The target was a bacterial PilZ domain-containing protein, or possibly one domain of it, with this sequence: MKGNKVEISLNTPILIEVHEGEGPHKTREEAVTRIVGTVLDVSEAGLTVEWSELYNERRQKLAPPRRWVFLPLFKIDHCTALS

The starting design was a 91-residue minibinder: MSVEEKMLKFTREYVLFAFFESSLNKEERKLLRSIQRLLDNYEIIDFGEDGSLAYDPEQFSKLLKNPEFQKSFKKLLKVVKSEKFKKKLNS

Computed backbone of the complex, before any changes:
Amino acid sequence: MKGNKVEISLNTPILIEVHEGEGPHKTREEAVTRIVGTVLDVSEAGLTVEWSELYNERRQKLAPPRRWVFLPLFKIDHCTALS
Amino acid sequence: MSVEEKMLKFTREYVLFAFFESSLNKEERKLLRSIQRLLDNYEIIDFGEDGSLAYDPEQFSKLLKNPEFQKSFKKLLKVVKSEKFKKKLNS
Repeated sequence: MKGNKVEISLNTPILIEVHEGEGPHKTREEAVTRIVGTVLDVSEAGLTVEWSELYNERRQKLAPPRRWVFLPLFKIDHCTALS
Repeated sequence: MSVEEKMLKFTREYVLFAFFESSLNKEERKLLRSIQRLLDNYEIIDFGEDGSLAYDPEQFSKLLKNPEFQKSFKKLLKVVKSEKFKKKLNS
């Protein structure tokens, strides 16, 4: 699983700030329900991924900054290998 | 050890340590609070009470060079490897 590209459906959303609009410092909070990324580590406590695509509940793709994210197992509804 | 490998090692041990917060003694809680303050200062994003952590790789690289973090990380590793703490995992 480490090194695989995966799609992760979340049990509860992760809230992120998305920069929006014409004004400086304008941000909007978006609820991420689905993450596409590359698995960095698998442990008994959870999954660490480098995310590449984030989606909200309405299946809209969000433009995330590059991050490494640790997700506890209870946060993961299901995980599907994409490659 | 790369920055990524250090992040993974820290994440594994920190999550374990923080999971047992209610069972920590006074000194262990002080250590946990010190680590949490450092994570907050370097904008390591904790998504509320669910325990998710998001790392900006550049900020984490800076955190790794902070002497207070280096000291706290060493203490964290010593605590989670101790026989006392391992007994908490089995109870």

In the starting model, the binder's first helix lay across the target's strands, meeting Asp41, Ser43, Thr48, Trp68 and Phe70. The binder's second strand paired with the target strand bearing Trp68 and Phe70, and a nearby loop reached the target's helical Phe74 and Lys75. All structures here were computed, and every rise, fall or tie in affinity is an estimate rather than a measurement. Each variant was compared with its parent sequence, the best design up to that point.

## Met7 and Gly51

The first variant put proline in place of the binder's helical Met7, which rested against target Trp68, and leucine in place of Gly51, a second-strand residue that grazed target Phe70 and Pro72. Predicted affinity was far lower, and the complex could not be modelled reliably. Proline can disrupt a helix and leucine may crowd a space suited to glycine, but their effects were not separated.

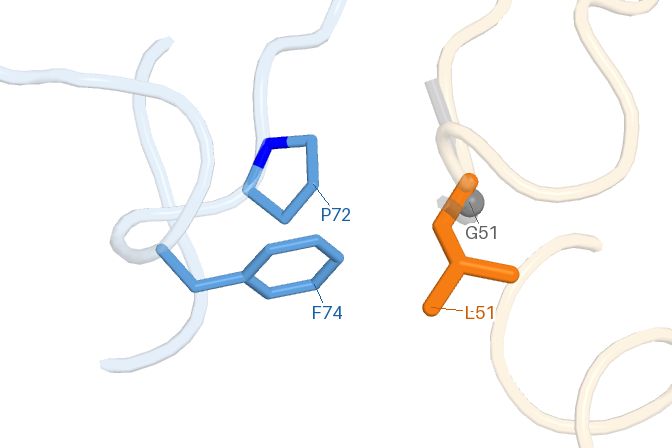
Leucine in place of Gly51 near target Pro72 and Phe74, with the old side chain gray, the new one orange and target residues blue. Here and below, any dashes link polar atoms that lie close in one sampled model; the text counts only contacts that most of the models share.

## Leu53

Valine went in place of Leu53, whose backbone hydrogen-bonded to that of target Phe70. Predicted affinity was lower. The hydrogen bond survived, so the cost may have come from the smaller side chain filling its space less well.

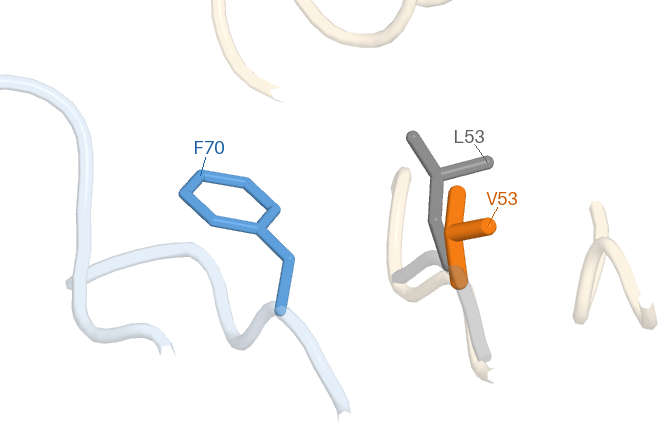
Valine in place of Leu53, beside target Phe70.

## Asp56

This variant had asparagine in place of Asp56, a loop residue just brushing target Arg67. It came out lower in predicted affinity. Asparagine brushed Arg67 too, and binder Val15 gained contact with target Pro72. Removing a negative charge near an arginine plausibly weakened a favorable attraction.

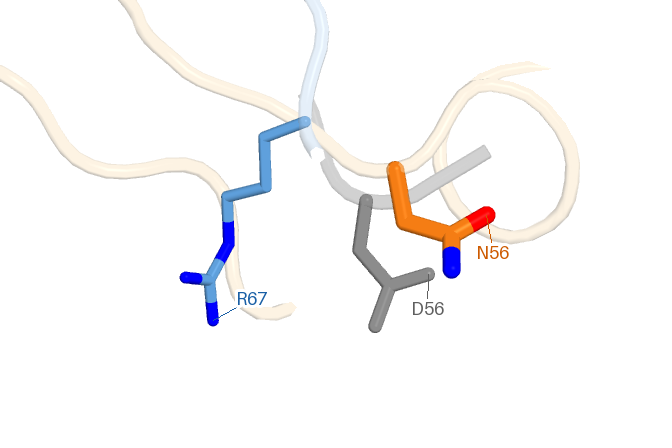
Asparagine in place of Asp56, near target Arg67.

## Leu8 and Asp50

Lysine in place of Leu8 came together with glycine in place of Asp50. The helical leucine had leaned on target Asp41 and Thr48, while the loop aspartate touched target Phe74 and formed a salt bridge with Lys75. Predicted affinity dropped sharply, and no dependable binding arrangement emerged. The loss of hydrophobic packing, of the salt bridge, or of both could have been responsible.

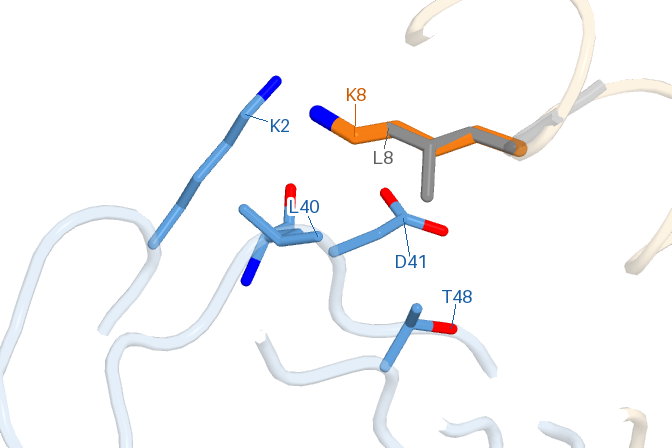
Lysine in place of Leu8, laid onto the earlier design's pose, with target Lys2, Leu40, Asp41 and Thr48.

## Gly48

Serine was tried in place of the binder's Gly48, a loop residue with no persistent target contact. The result was lower predicted affinity. Serine made no lasting contact either, so the interface offered no explanation; perhaps the loop needed a backbone conformation easier for glycine.

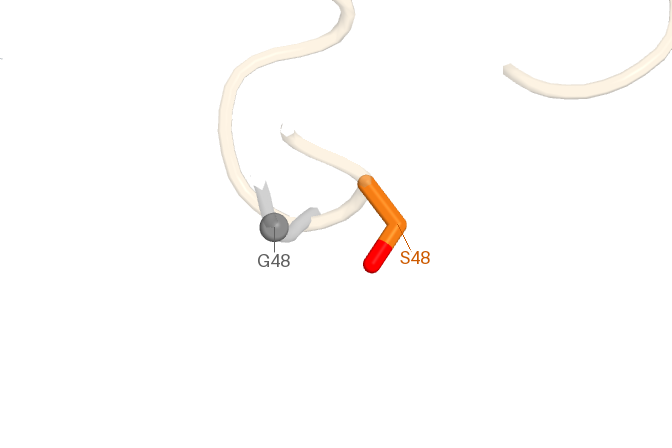
Serine in place of Gly48, with no target residue close enough to draw.

## Met7 and Asp50

Here valine went in place of Met7, the neighbor of target Trp68, and tyrosine in place of Asp50, which contacted target Phe74 and Lys75. Predicted affinity was much lower, with the binder's placement uncertain. Valine is shorter than methionine and less suited to a helix, and tyrosine cannot form a salt bridge, so either could have contributed.

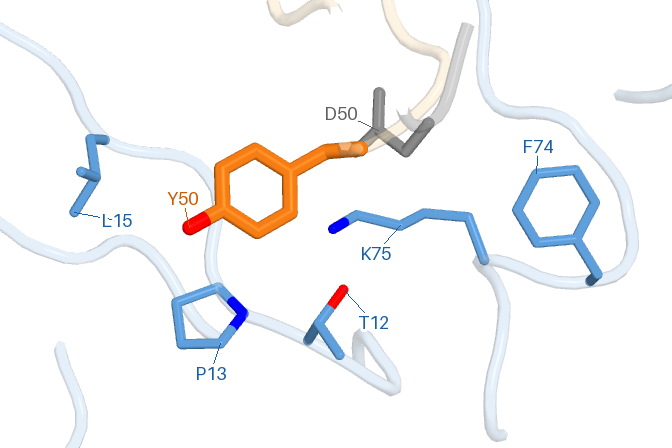
Tyrosine in place of Asp50, among target Thr12, Pro13, Leu15, Phe74 and Lys75.

## Arg12 and Tyr55

This variant carried glutamine in place of Arg12 and leucine in place of Tyr55. The helical arginine had formed a salt bridge with target Asp41 and touched Ser43; the strand tyrosine lay against target Trp68 and hydrogen-bonded to it backbone to backbone. A large fall in predicted affinity followed, leaving no trustworthy model of the complex. A charge pair and an aromatic contact had been removed together, so neither could be singled out.

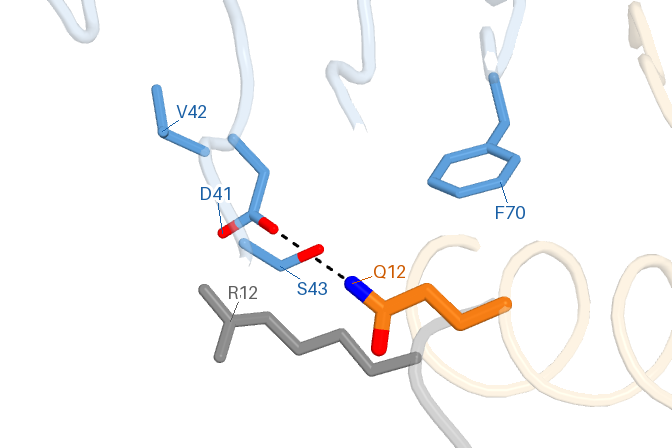
Glutamine in place of Arg12, with target Asp41, Val42, Ser43 and Phe70.

## Tyr55

Isoleucine in place of Tyr55 changed only the strand residue paired with target Trp68. Predicted affinity was far lower, and the binder had no well-defined position. Isoleucine suits strands and retains the backbone groups, which suggested that tyrosine's broad ring mattered against the tryptophan. The earlier leucine variant fitted that reading.

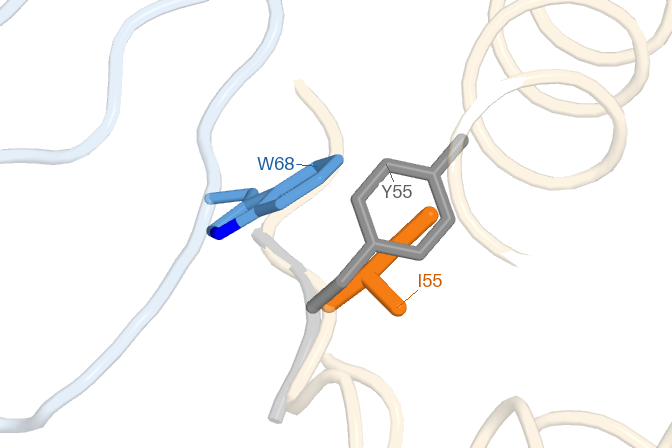
Isoleucine in place of Tyr55, next to target Trp68.

## Met7

Serine in place of Met7 altered the helix's contact with target Trp68. This mutation lowered predicted affinity greatly, and the docking became unreliable. A small polar side chain probably could not cover the tryptophan as the long, flexible methionine had. Proline and valine also lacked that reach, although they had been tested alongside other mutations.

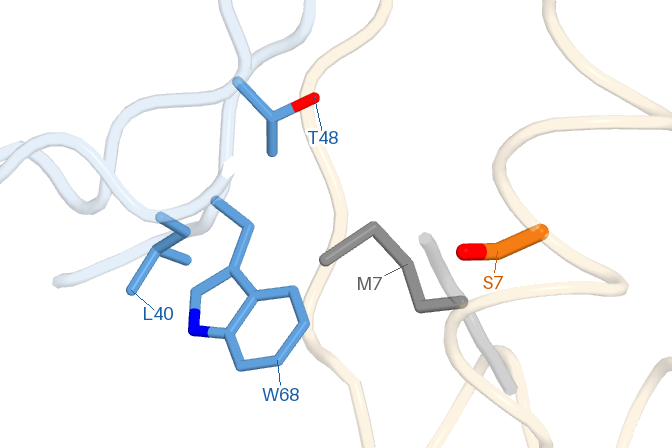
Serine in place of Met7, with target Leu40, Thr48 and Trp68.

## Leu8

The next mutation was isoleucine in place of Leu8, which sat against target Asp41 and Thr48. Predicted affinity was higher, and this variant became the parent sequence. Ile8 contacted target Leu40 and Asp41, and binder Glu4 also reached Leu40. Branching nearer the backbone apparently shifted the packing toward a hydrophobic partner, one for which the lysine tried earlier would be less suited.

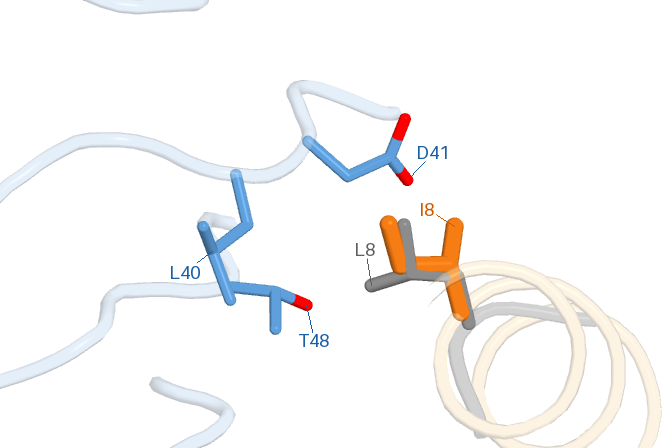
Isoleucine in place of Leu8, with target Leu40, Asp41 and Thr48.

## Asp50

On the new parent, serine went in place of Asp50, the residue touching target Phe74 and salt-bridged to Lys75. Predicted affinity fell. Serine still touched Lys75, but the salt bridge and the Phe74 contact were gone. Elsewhere, binder Arg12, Ile45 and Ala54 gained contacts, while Val3, Glu4 and Met7 each lost one. The missing charge was a likely cause, consistent with the glycine and tyrosine variants.

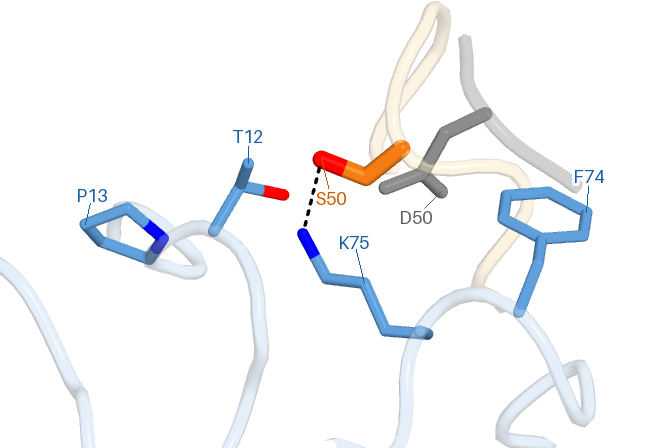
Serine in place of Asp50, with target Thr12, Pro13, Phe74 and Lys75.

## Ser52 and Ala54

The second strand received valine in place of both Ser52 and Ala54. The serine had only skimmed target Phe70, Leu71, Pro72 and Lys75, and the alanine target Arg67, Trp68 and Val69. With higher predicted affinity, this variant took over as the parent sequence.

Val52 nestled against target Ile14, Leu71 and Lys75, and Val54 against Trp51, Arg67 and Val69. Binder Asp56 gained a salt bridge to target Arg67, while Phe47 lost contact with target Ile16 and Asp50 with target Phe74. Valine favors strands and adds hydrophobic bulk, so the pair probably filled spare room along the paired strands, though neither was tested alone.

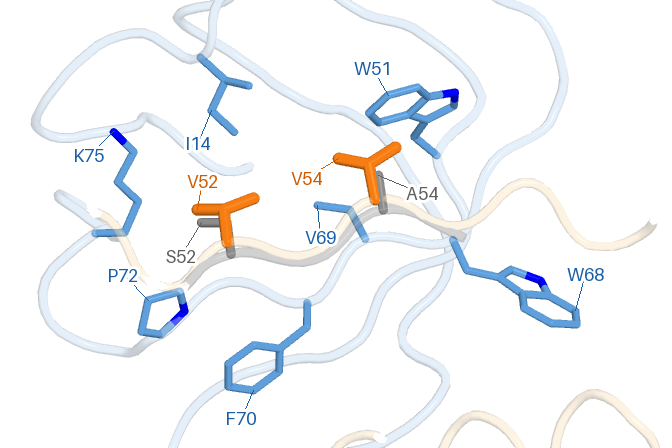
Valines in place of Ser52 and Ala54, with target Ile14, Trp51, Trp68, Val69, Phe70, Pro72 and Lys75.

## Phe47

Glutamate was put in place of Phe47, a first-strand residue lying on target Ile14 and Leu15. Predicted affinity was essentially unchanged, and the parent was kept. Glutamate only grazed Leu15, suggesting that the ring's contacts had contributed little overall.

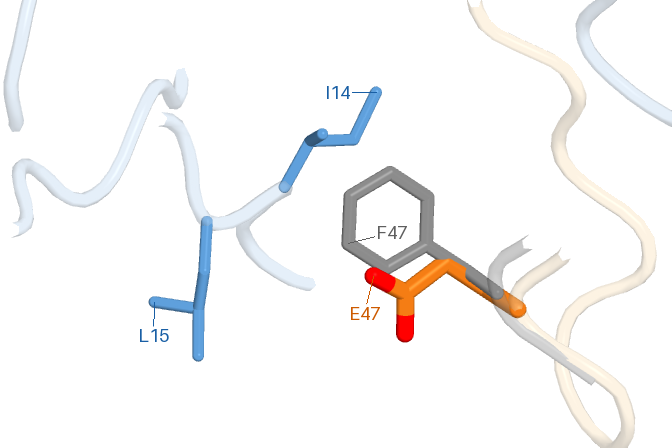
Glutamate in place of Phe47, near target Ile14 and Leu15.

## Leu53

This variant had isoleucine in place of Leu53, the backbone partner of target Phe70. Predicted affinity stayed about level, so the mutation was not carried forward. Isoleucine preserved the hydrogen bond and added packing against Phe70. It is branched like valine but as large as leucine, which pointed to size as valine's shortcoming, although the parents differed.

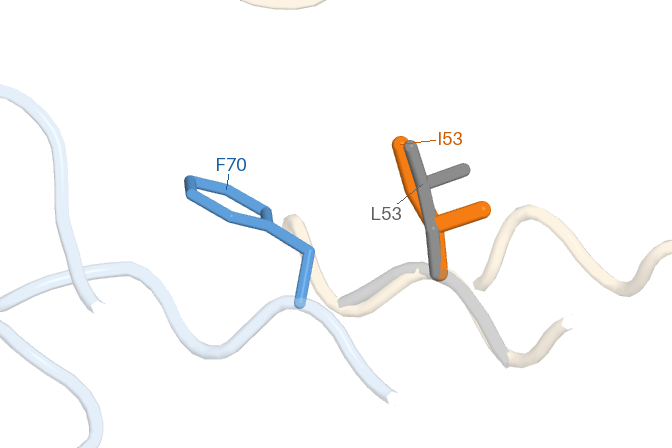
Isoleucine in place of Leu53, beside target Phe70.

## Thr11 and Phe47

Valine in place of Thr11, a helical residue touching target Phe70, was combined with lysine in place of Phe47, which touched target Ile14 and Leu15. The pair gave lower predicted affinity. Val11 still met Phe70, while Lys47 touched Ile14 and hydrogen-bonded to the backbone of Leu15. Binder Val3, Glu4 and Met7 lost their respective contacts with target Trp68, Leu40 and Thr48. The start of the helix may have loosened, but the cause could not be assigned to either mutation.

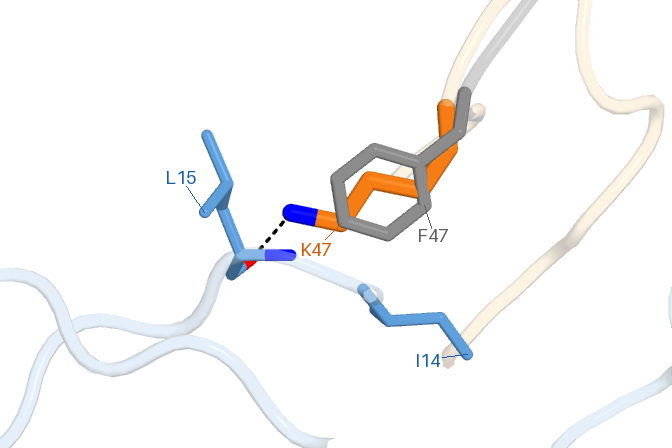
Lysine in place of Phe47, with target Ile14 and Leu15.

## Glu43 and Leu53

Glycine in place of Glu43, a loop residue without a stable target contact, accompanied isoleucine in place of Leu53, the partner of target Phe70. Predicted affinity hardly moved, and the parent stayed. Ile53 again kept its hydrogen bond and lay against Phe70, while Gly43 made no lasting contact and appeared to be tolerated.

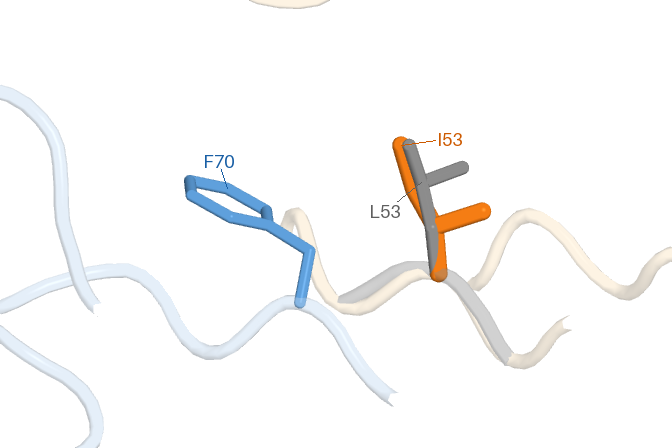
Isoleucine in place of Leu53 in the double variant, beside target Phe70.

## Asp46

Arginine went in place of Asp46, a first-strand residue that did not consistently touch the target. The charge reversal left predicted affinity about the same and was not retained. Arginine found no regular partner either, which probably explained the tolerance, although binder Pro57 lost contact with target Arg66.

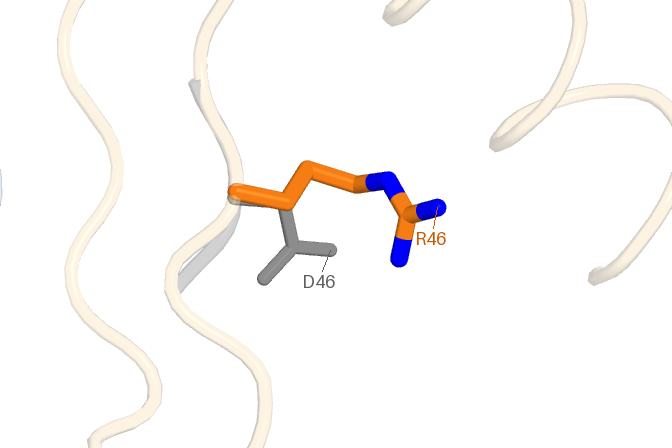
Arginine in place of Asp46, with no target residue close enough to draw.

## Thr11 and Glu13

The first helix received proline in place of Thr11, which touched target Phe70, and alanine in place of Glu13, which had no regular target partner. Predicted affinity was comparable to the parent's, and the mutations were not adopted. Pro11 kept the Phe70 contact, and Ala13 made no lasting one. Binder Arg12 gained contacts with target Ser43 and Phe70, while Val3 and Glu4 lost Trp68 and Glu4 also lost Leu40. These shifts may have offset each other, but they did not explain why a helical proline was tolerated.

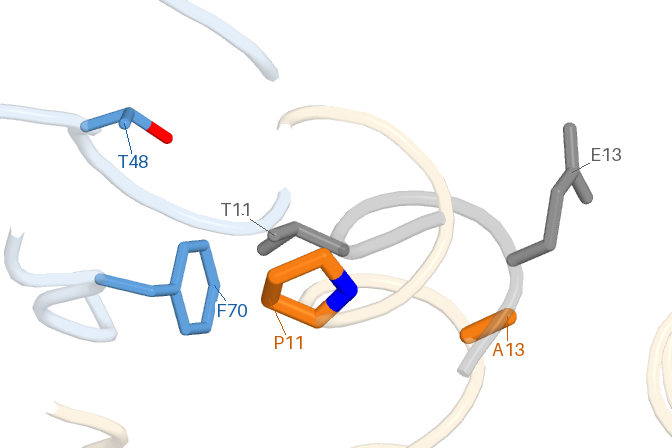
Proline in place of Thr11 and alanine in place of Glu13, with target Thr48 and Phe70.

## The resulting design and the target's preferences

The best design carried isoleucine in place of Leu8 and valines in place of Ser52 and Ala54. Its interface was modelled with confidence, and its predicted affinity was far higher than the starting design's.

Its sequence was: MSVEEKMIKFTREYVLFAFFESSLNKEERKLLRSIQRLLDNYEIIDFGEDGVLVYDPEQFSKLLKNPEFQKSFKKLLKVVKSEKFKKKLNS

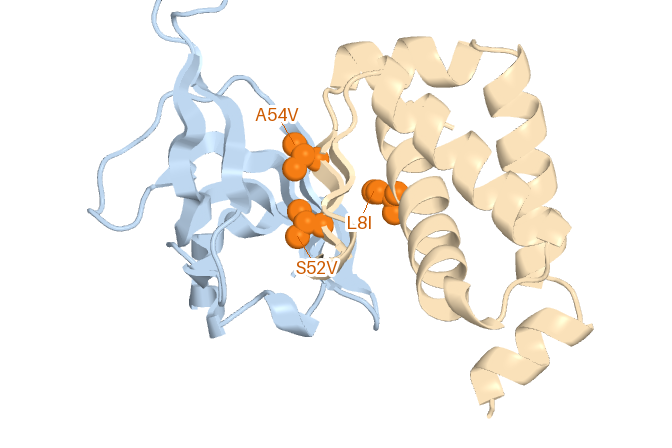
The whole final complex, with the target pale blue, the binder pale orange and the side chains that differ from the start as orange spheres.

The predictions favored a binder that paired a strand with target Trp68 and Phe70, through the backbones of binder residues 55 and 53, and laid a helix alongside. Around Trp68, they favored a long nonpolar methionine at binder position 7 and an aromatic tyrosine at 55. They also preferred isoleucine at 8, facing target Leu40, valines together at 52 and 54, facing target Ile14, Leu71, Trp51 and Val69, and a leucine-sized residue at 53.

Around that core, the models favored aspartate at binder positions 50 and 56, opposite target Lys75 and Arg67. Binder Arg12 paired with target Asp41, though its contribution was never isolated. Positions 43 and 46, and position 47 when given glutamate, accepted change without a predicted gain. The predictions argued against shrinking Met7 or Leu53, trading the ring of Tyr55 for an aliphatic side chain, neutralizing Asp50 or Asp56, and putting serine in place of Gly48.